# Design review: an antibody Fv against a Thiodiazotropha carrier domain-containing protein

Target sequence, possibly one domain of the full protein: MKGSTDTQFKLELKKMIVDECRLDDFDPQDIKDDEYLAGPEARFGLDSIDMLQVIVTIKNRYGVHIQNDAESREILATINNLADHLRPE

Starting Fv, heavy and light chains: VH: DVQLVESGGGLVQPGGSRKLSCAASGFTFSSYRMHWVRQAPEKGLEWVAYISAKGGKTYYADTVKGRFTISRDNPKNTLFLQMTSLRSEDTAMYYCARLLELDLIGPMFMDVWGAGTTVTVSS VL: DIQLTQSPASLAVSLGQRVTISCRASESLYALGKNYLQWYQQKPGQPPKLLIYAASNLESGVPARFSGSGSGTDFSLNIHPVEEDDIAMYFCQQQYTYPLTFGGGTKLEIK

In silico complex, binder last:
Amino acid sequence: MKGSTDTQFKLELKKMIVDECRLDDFDPQDIKDDEYLAGPEARFGLDSIDMLQVIVTIKNRYGVHIQNDAESREILATINNLADHLRPE
Amino acid sequence: DVQLVESGGGLVQPGGSRKLSCAASGFTFSSYRMHWVRQAPEKGLEWVAYISAKGGKTYYADTVKGRFTISRDNPKNTLFLQMTSLRSEDTAMYYCARLLELDLIGPMFMDVWGAGTTVTVSS
Amino acid sequence: DIQLTQSPASLAVSLGQRVTISCRASESLYALGKNYLQWYQQKPGQPPKLLIYAASNLESGVPARFSGSGSGTDFSLNIHPVEEDDIAMYFCQQQYTYPLTFGGGTKLEIK
């Protein structure tokens, strides 16, 4: 099952983002699967340190290494992108 | 000319309040994340607070959490630090600093600093 | 929290000498092929000024006699040859995680 089709898996990822980025004012369930997580179009105000800590947590929890900035922008663009990267099938 | 100018410092009694301002010019203020950093005579530099470019996200040092509030008025190009319940250990020069972020996950650093404004907490 | 320990706390050297300032982090600052550590210079009566970002990259307009090295937990700022204009405090600063932290500073004087 592709990660982006697994609603429970995506909720798990939303909870991780809220926790790692200290988004106390956001309910994980209100994060849309296809909205931008970071960058100028995103409503969350994440910075480089927030994103770095997410990448570290992804490595620790899922054993997935993100190698560089270009890869990280694609993978972390949306919850759907992240979910499909972590569970491509 | 990129410039940051702090104001609002001065002498205040313990338990008192003070609101610092930082006026920005020469750049698109609303595009930049901002910090407050302070420096006490017996201490080095201490990071105080962070605010995102749109103002929706803030972080605080544990030493000021619950007492200080960082905010910004982007139309007026102004950053603020509201300080309450001031203590003698809050005595410092307070700097505002612009954060330059070259890439989403790349290096960030404070590339422009103001000259600072002094807050002295004394009975 | 990540503590940064600088050494020495102060030093005095002759013009033209080499200076090495050490910064040790309590946790590794290395990720994504980068070290998330900066060096700042603060001349008397002035705010800090960025010298080096990501451990080893010179900021624009900084003289080549400044250099940074190290990785992980151990970092150095080198100044060679030392000039009178280099009288200042020097601080390392990490941006790996919040809270942002600075080293305690190193005061450089000229004999």
């Amino acid at each position: 099952m592709k990660g982006s089709t697994d609603t429970q898996f995506k909720l798990e990822l939303k909870k991780m983002i809220v926790d790692e980025c200290r988004l106390d004012d956001f309910d994980p369930q209100d994060i849309k699967d296809d909205e931008y997580l970071a960058g100028p179009e995103a409503r969350f105000g994440l910075d480089s340190i927030d994103m770095l800590q997410v990448i570290v947590t992804i490595k620790n929890r899922y054993g997935v290494h993100i190698q560089n900035d270009a890869e990280s922008r694609e993978i972390l663009a949306t919850i759907n992108n992240l979910a499909d990267h972590l569970r491509p099938e | 000319d990129v410039q940051l100018v702090e104001s609002g410092g001065g002498l205040v009694q313990p338990g008192g309040s003070r609101k610092l301002s930082c006026a920005a010019s020469g750049f698109t203020f609303s595009s930049y994340r901002m910090h407050w950093v302070r420096q006490a005579p017996e201490k080095g530099l201490e990071w105080v607070a962070y605010i995102s470019a749109k103002g929706g996200k803030t972080y605080y040092a544990d030493t000021v959490k619950g007492r200080f509030t960082i905010s910004r008025d982007n139309p007026k190009n102004t950053l603020f630090l509201q300080m309450t319940s001031l203590r003698s250990e809050d005595t410092a020069m307070y700097y505002c600093a612009r954060l330059l972020e070259l890439d989403l996950i790349g290096p960030m650093f404070m590339d422009v600093w103001g000259a600072g404004t002094t807050v002295t907490v004394s009975s | 929290d990540i503590q940064l320990t600088q050494s020495p706390a102060s030093l005095a050297v002759s013009l033209g000498q080499r200076v090495t300032i050490s910064c040790r982090a309590s946790e590794s600052l290395y990720a994504l092929g980068k070290n998330y550590l900066q060096w700042y210079q603060q001349k008397p009566g002035q705010p800090p000024k960025l010298l080096i970002y990501a451990a080893s990259n010179l900021e624009s307009g900084v003289p080549a006699r400044f250099s940074g090295s190290g990785s992980g937990t151990d970092f150095s700022l080198n100044i060679h040859p030392v000039e009178e204009d280099d009288i200042a405090m020097y601080f390392c600063q990490q941006q790996y995680t919040y809270p942002l932290t600075f080293g305690g500073g190193t005061k450089l004087e000229i004999k």

The site centered on the target's helical stretch from S48 to V56 and the loop leading into it through D47, flanked by C21–L23 and I66–R73. It mixed acidic side chains (D47, D50, D69) with hydrophobic ones (I49, M51, L52, I55). Residues are numbered sequentially along each chain.

All structures and outcomes here came from computation, and no affinity was measured. Each candidate was built on and compared with the current lead, initially the starting Fv.

## 1. Heavy-chain L100I

This CDR-H3 mutation left predicted affinity about the same and was not kept. Neither leucine nor its isomer made lasting contact with the target.

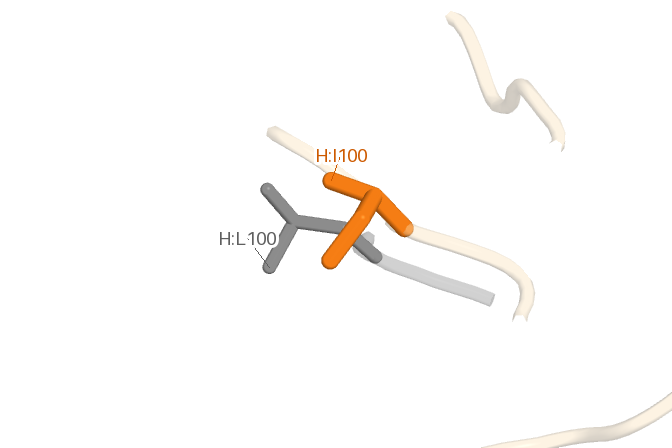
Heavy-chain L100I is shown with the old side chain gray and the new one orange; target residues, blue in these close-ups, are too distant to appear. In every panel, a dashed line is a polar contact in that particular model; the text goes by what most predictions agree on, which may be fewer bonds.

## 2. Heavy-chain Y50F + light-chain Q95E

The pair ranked level with the current lead and was set aside. In CDR-H2, Y50 had rested against target D47, whereas phenylalanine only grazed it. In CDR-L3, glutamate likewise loosened the contact of Q95 with target I49. Neither contact appeared essential.

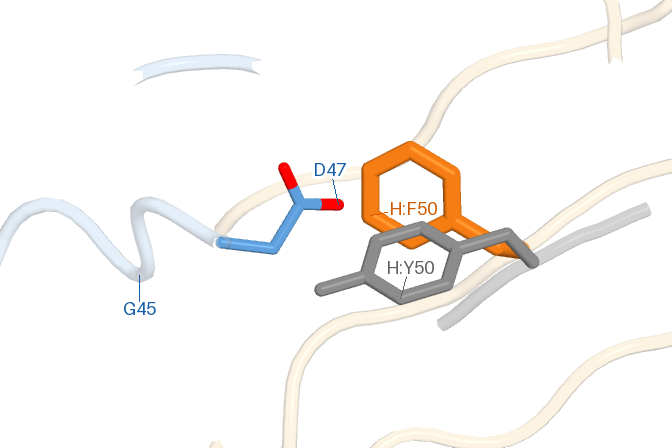
Heavy-chain Y50F is shown beside target G45 and D47.

## 3. Light-chain Y98H

Histidine at this CDR-L3 position was expected neither to help nor to hurt. It preserved tyrosine's hydrogen bond to target D47 and its contact with I49, losing only the packing against D47. The smaller polar ring seemed an adequate substitute, but the lead stayed unchanged.

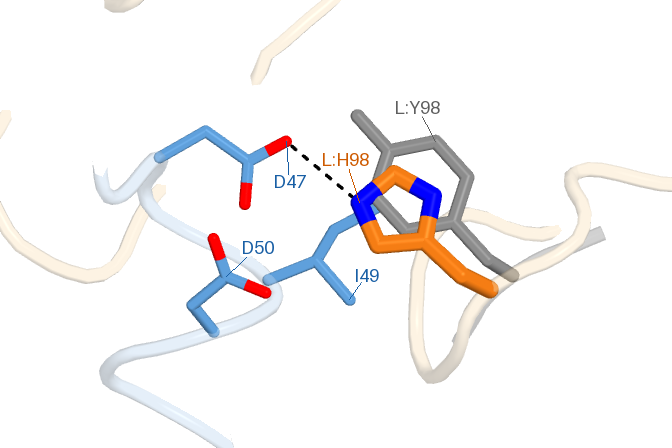
Light-chain Y98H is shown with target D47, I49 and D50.

## 4. Light-chain Y36M + Y98H

Predicted binding hardly moved, and neither mutation was retained. H98 behaved as before, while methionine in CDR-L1 took over the contact of Y36 with target L52. That leucine apparently accepted a flexible hydrophobic partner as readily as an aromatic one.

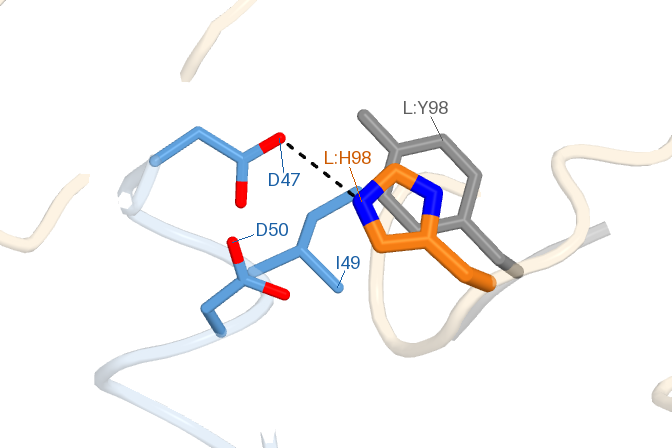
Light-chain Y98H, from this pair, is shown near target D47, I49 and D50.

## 5. Heavy-chain K57H

This CDR-H2 candidate ranked about the same and was dropped. Histidine kept lysine's hydrogen bond to the target C21 backbone and its contact with L23, but gave up G45 and the salt bridge to D50. That bridge therefore looked dispensable in this setting.

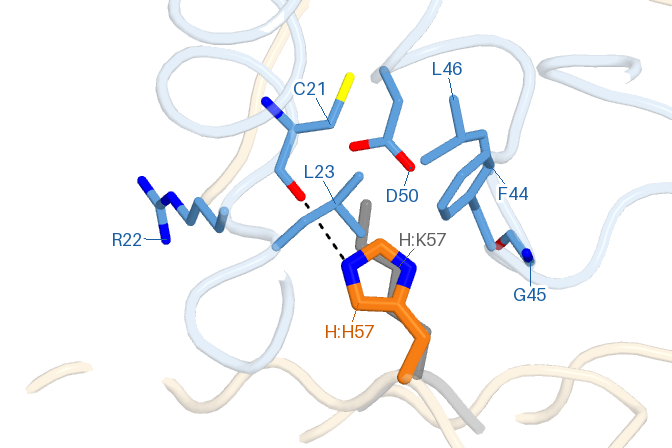
Heavy-chain K57H is shown among target residues including C21, L23, G45 and D50.

## 6. Heavy-chain I105G + G106N

These CDR-H3 mutations made little difference to predicted affinity and were not adopted. Removing isoleucine sacrificed contact with target M51 and I55, but the G105 backbone gained a hydrogen bond to target S48. N106 preserved glycine's backbone bond to the same serine. Polar backbone contact may have offset the lost hydrophobic surface.

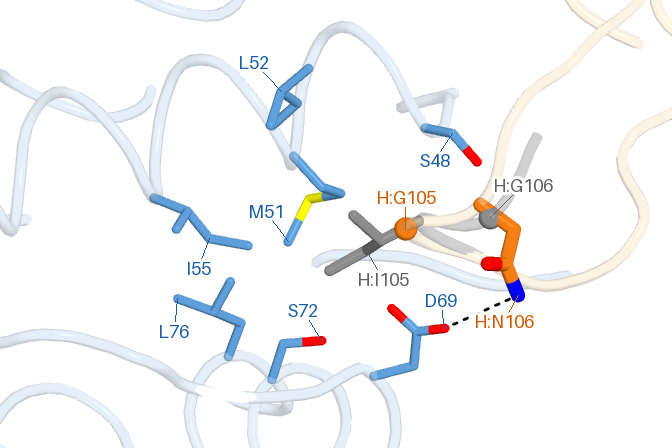
Heavy-chain I105G + G106N is shown with nearby target residues including S48, M51 and I55.

## 7. Heavy-chain R33D + G106P

Together these were predicted to impair binding, and they were discarded. In CDR-H1, R33 had hydrogen-bonded to the target L46 backbone and lain against D47; aspartate instead put a negative charge beside that acid. Proline, which has no backbone NH, touched target S48 but lost glycine's hydrogen bond to it.

Heavy-chain E101 also lost its bond to the S48 backbone, and light-chain K34 its salt bridge to target D69. Either mutation could have been responsible.

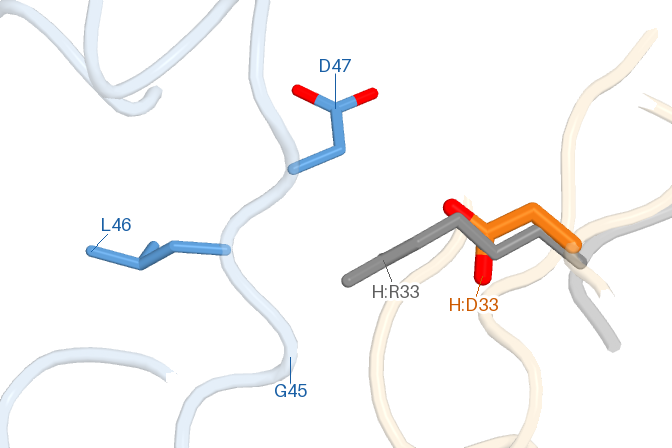
Heavy-chain R33D is shown next to target G45, L46 and D47.

## 8. Heavy-chain L104H

Histidine here in CDR-H3 ranked alongside the current lead without replacing it. Leucine had contacted target A38 and R73, with a backbone hydrogen bond to S48. Histidine lay against M51, S72 and R73 and hydrogen-bonded to S72 and, through its backbone, D69. Meanwhile, heavy-chain I105 lost target M51 and I55, so gains and losses may have canceled.

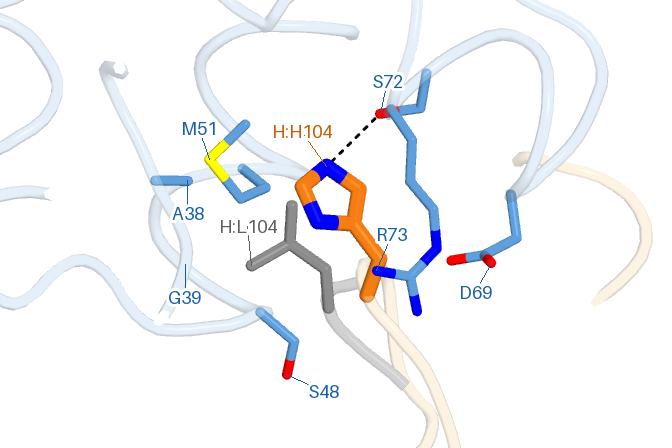
Heavy-chain L104H is shown with target residues including A38, M51, D69, S72 and R73.

## 9. Heavy-chain E101R

Predicted affinity was lower with this CDR-H3 charge reversal, so glutamate stayed. E101 had hydrogen-bonded to both the side chain and backbone of target S48, whereas arginine found no stable partner. A carboxylate can accept bonds from a hydroxyl and a backbone NH, a role that arginine, a donor, probably could not fill.

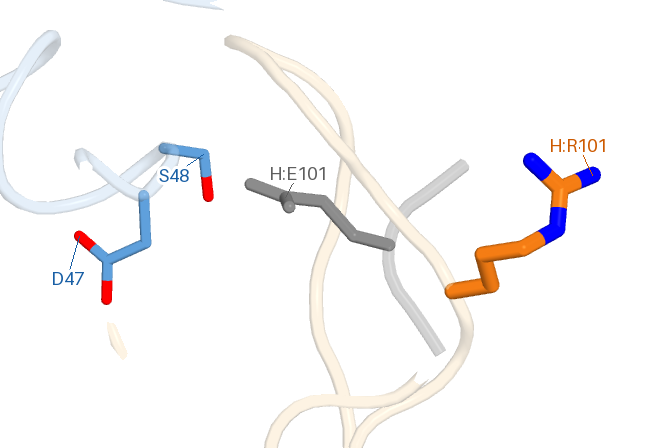
Heavy-chain E101R is shown near target D47 and S48.

## 10. Heavy-chain I105G

On its own, this mutation was predicted to leave binding essentially unchanged, and it was not kept. Glycine again traded contact with target M51 and I55 for a backbone hydrogen bond to S48. Neighboring heavy-chain L104 gained contacts with target D47 and R73, suggesting that the loop could adjust to the missing side chain.

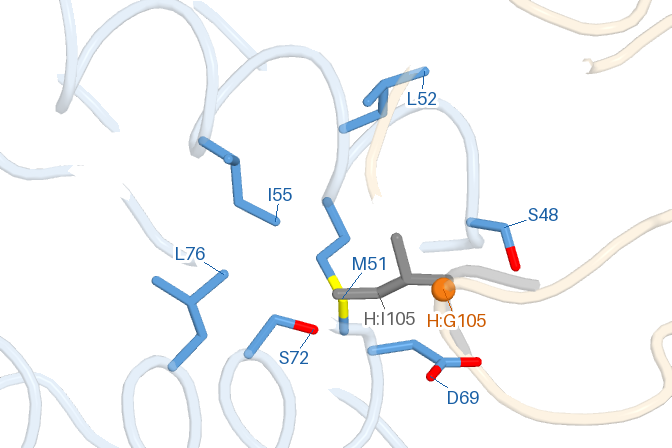
Heavy-chain I105G is shown with target residues including S48, M51 and I55.

## 11. Light-chain T97H

No real change in binding was predicted, and threonine remained. Both side chains merely brushed target I49 and Q53 from this CDR-L3 position.

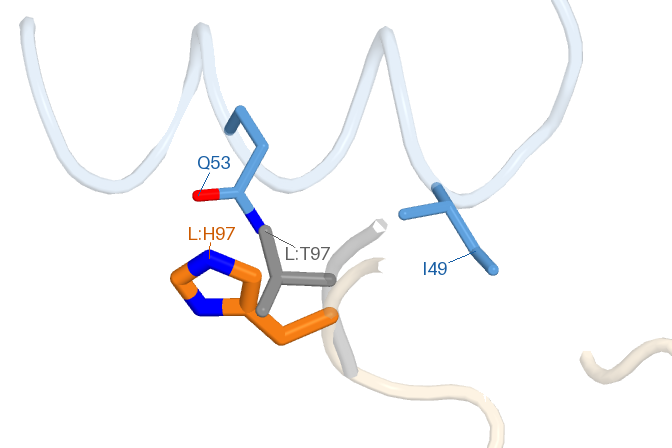
Light-chain T97H is shown beside target I49 and Q53.

## 12. Heavy-chain G55R + L104W

This pair was predicted to boost binding and became the current lead. In CDR-H2, G55 had made no persistent contact, but arginine reached target R43 and G45. Tryptophan retained leucine's contacts with target A38 and R73 and, in place of the backbone bond to S48, lay against S72 and hydrogen-bonded to it.

The larger side chains plausibly covered more of the site's edges, outweighing losses that included the bond from heavy-chain E101 to the S48 backbone. Neither was tested alone, so the credit belonged to the pair.

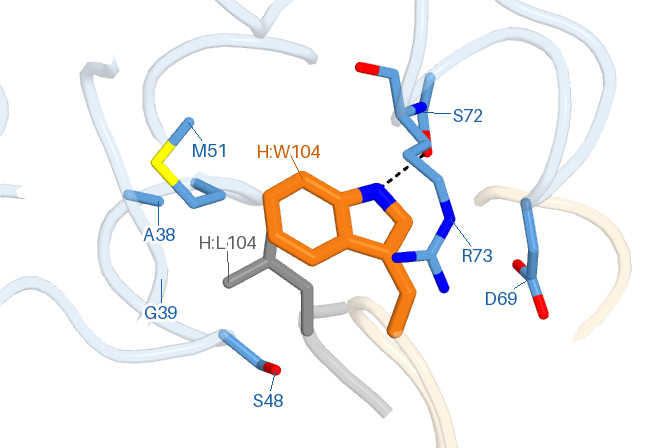
Heavy-chain L104W is shown with target residues including A38, S72 and R73.

## 13. Light-chain Y98R

Arginine ranked about even with the new lead and was not adopted. It kept contact with target I49 and exchanged tyrosine's hydrogen bond to D47 for a salt bridge to D50 and a bond to the E20 backbone. The charge suited this acidic patch, but lost contacts, including heavy-chain R55 with target R43, may have offset it.

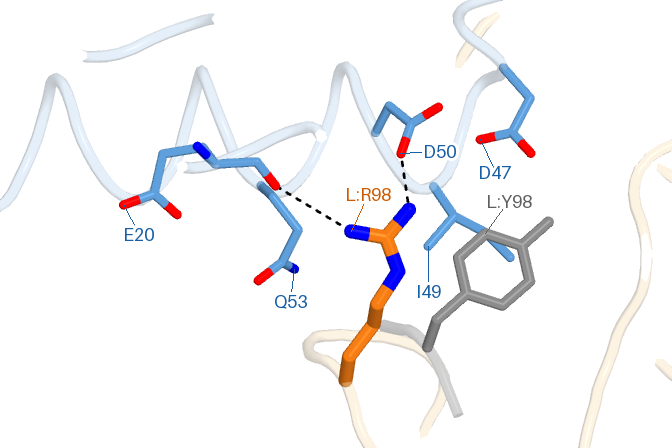
Light-chain Y98R is shown with target residues including E20, D47, I49 and D50.

## 14. Heavy-chain K57R

Predicted affinity stayed roughly where it was, as did the lead. Arginine maintained the hydrogen bond to the target C21 backbone, swapped L23 and L46 for G45, and formed a salt bridge with D50. As with histidine at this position, the ranking seemed insensitive to that bridge.

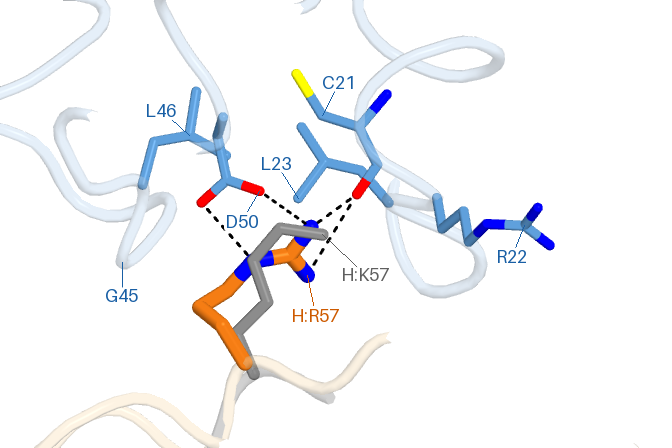
Heavy-chain K57R is shown near target C21, L23, G45 and D50, with the old binder laid onto the new pose.

## 15. Heavy-chain K57R + light-chain Y98R

Combined, these mutations were predicted to improve binding, and both entered the current lead. Light-chain R98 again replaced tyrosine's bond to target D47 with links to D50 and the E20 backbone, still touching I49. Heavy-chain R57 kept target L23 but shifted its hydrogen bond from the C21 backbone to that of F44.

Neither had helped alone. One possible reading was that they divided the work, with R98 pairing with D50 while R57 held the target loop.

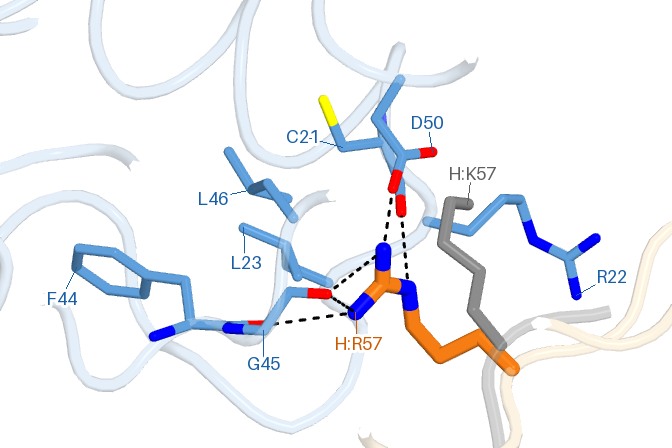
Heavy-chain K57R is shown near target C21, L23, F44 and D50, with the old binder laid onto the new pose.

## 16. Light-chain L32G + G33D

This CDR-L1 pair was expected to hurt binding and was rejected. L32 had nestled against target I55, I66 and N68; glycine offered only a backbone-to-backbone hydrogen bond with N68. D33 hydrogen-bonded to target Q67, which G33 had scarcely reached, while heavy-chain R57 lost its bond to target F44. The new polar contacts probably could not replace leucine's hydrophobic cover, although the mutations were not separated.

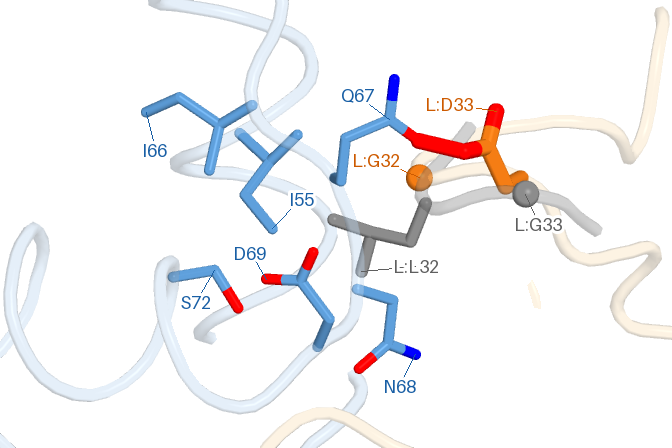
Light-chain L32G + G33D is shown with target residues including I55, I66, Q67 and N68.

## 17. Heavy-chain S52T

Threonine in CDR-H2 ranked higher and was carried forward as the current lead. Serine had only skimmed target D47, whereas threonine sat against it, presumably helped by its extra methyl group. This closer fit may have outweighed losses elsewhere, including the hydrogen bond from heavy-chain Y59 to target D50.

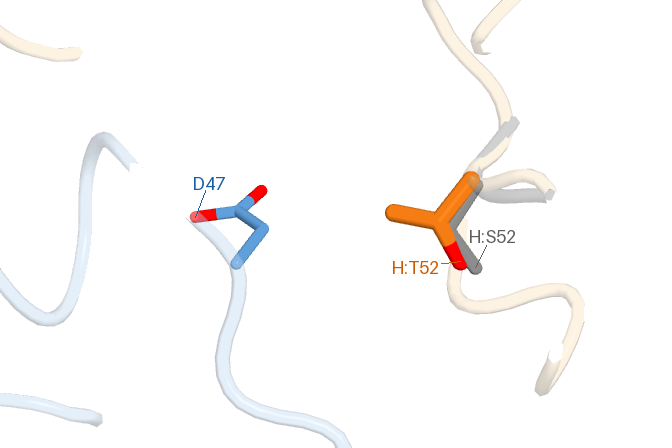
Heavy-chain S52T is shown beside target D47, with the old binder laid onto the new pose.

## 18. Light-chain R98Y

Restoring tyrosine was predicted to diminish binding, so arginine stayed. In the current lead, R98 formed salt bridges with target D47 and D50. Tyrosine still touched I49 but offered only a hydrogen bond to D47. Since Y98R had been neutral earlier, the value of this charge apparently depended on heavy-chain R57, and perhaps T52.

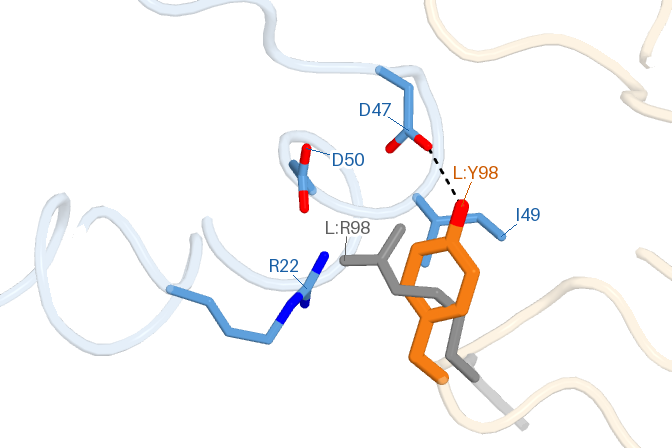
Light-chain R98Y is shown with target R22, D47, I49 and D50.

## The best design

Candidate 17 was the best overall, carrying heavy-chain S52T + G55R + K57R + L104W and light-chain Y98R. It ranked far higher than the starting Fv, and its interface was predicted with confidence.

Final sequence: VH: DVQLVESGGGLVQPGGSRKLSCAASGFTFSSYRMHWVRQAPEKGLEWVAYITAKRGRTYYADTVKGRFTISRDNPKNTLFLQMTSLRSEDTAMYYCARLLELDWIGPMFMDVWGAGTTVTVSS VL: DIQLTQSPASLAVSLGQRVTISCRASESLYALGKNYLQWYQQKPGQPPKLLIYAASNLESGVPARFSGSGSGTDFSLNIHPVEEDDIAMYFCQQQYTRPLTFGGGTKLEIK

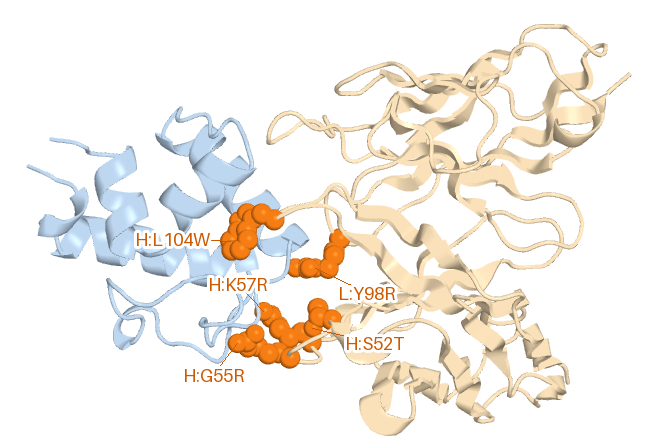
The final complex is shown with the target pale blue, the binder pale orange and the side chains that differ from the start as orange spheres.

## What this target wanted from a binder

Around target D47 and D50, the predictions favored positive charge and a close fit. Light-chain R98 bridged both acids, and heavy-chain T52 and Y50 flanked D47. Its advantage appeared only alongside heavy-chain R57, which, with R55, hydrogen-bonded to the backbone of the target's A42–G45 loop. Target S48 was best served by a hydrogen-bond acceptor, heavy-chain E101.

Elsewhere, the favored design used bulky or hydrophobic side chains: heavy-chain W104 (gained together with R55) against target A38 and R73, heavy-chain M108 against I49, light-chain Y36 against L52, and light-chain L32 against I55 and I66. Light-chain K34 paired with target D69. Heavy-chain positions 100 and 105 and light-chain 36 and 97 tolerated the substitutions tried.

The predictions disfavored arginine at heavy-chain 101 and a return to tyrosine at light-chain 98 in the final background. On evidence from paired mutations only, they also argued against an acid facing target D47, proline at heavy-chain 106, and trading the light-chain L32 side chain for polar contacts.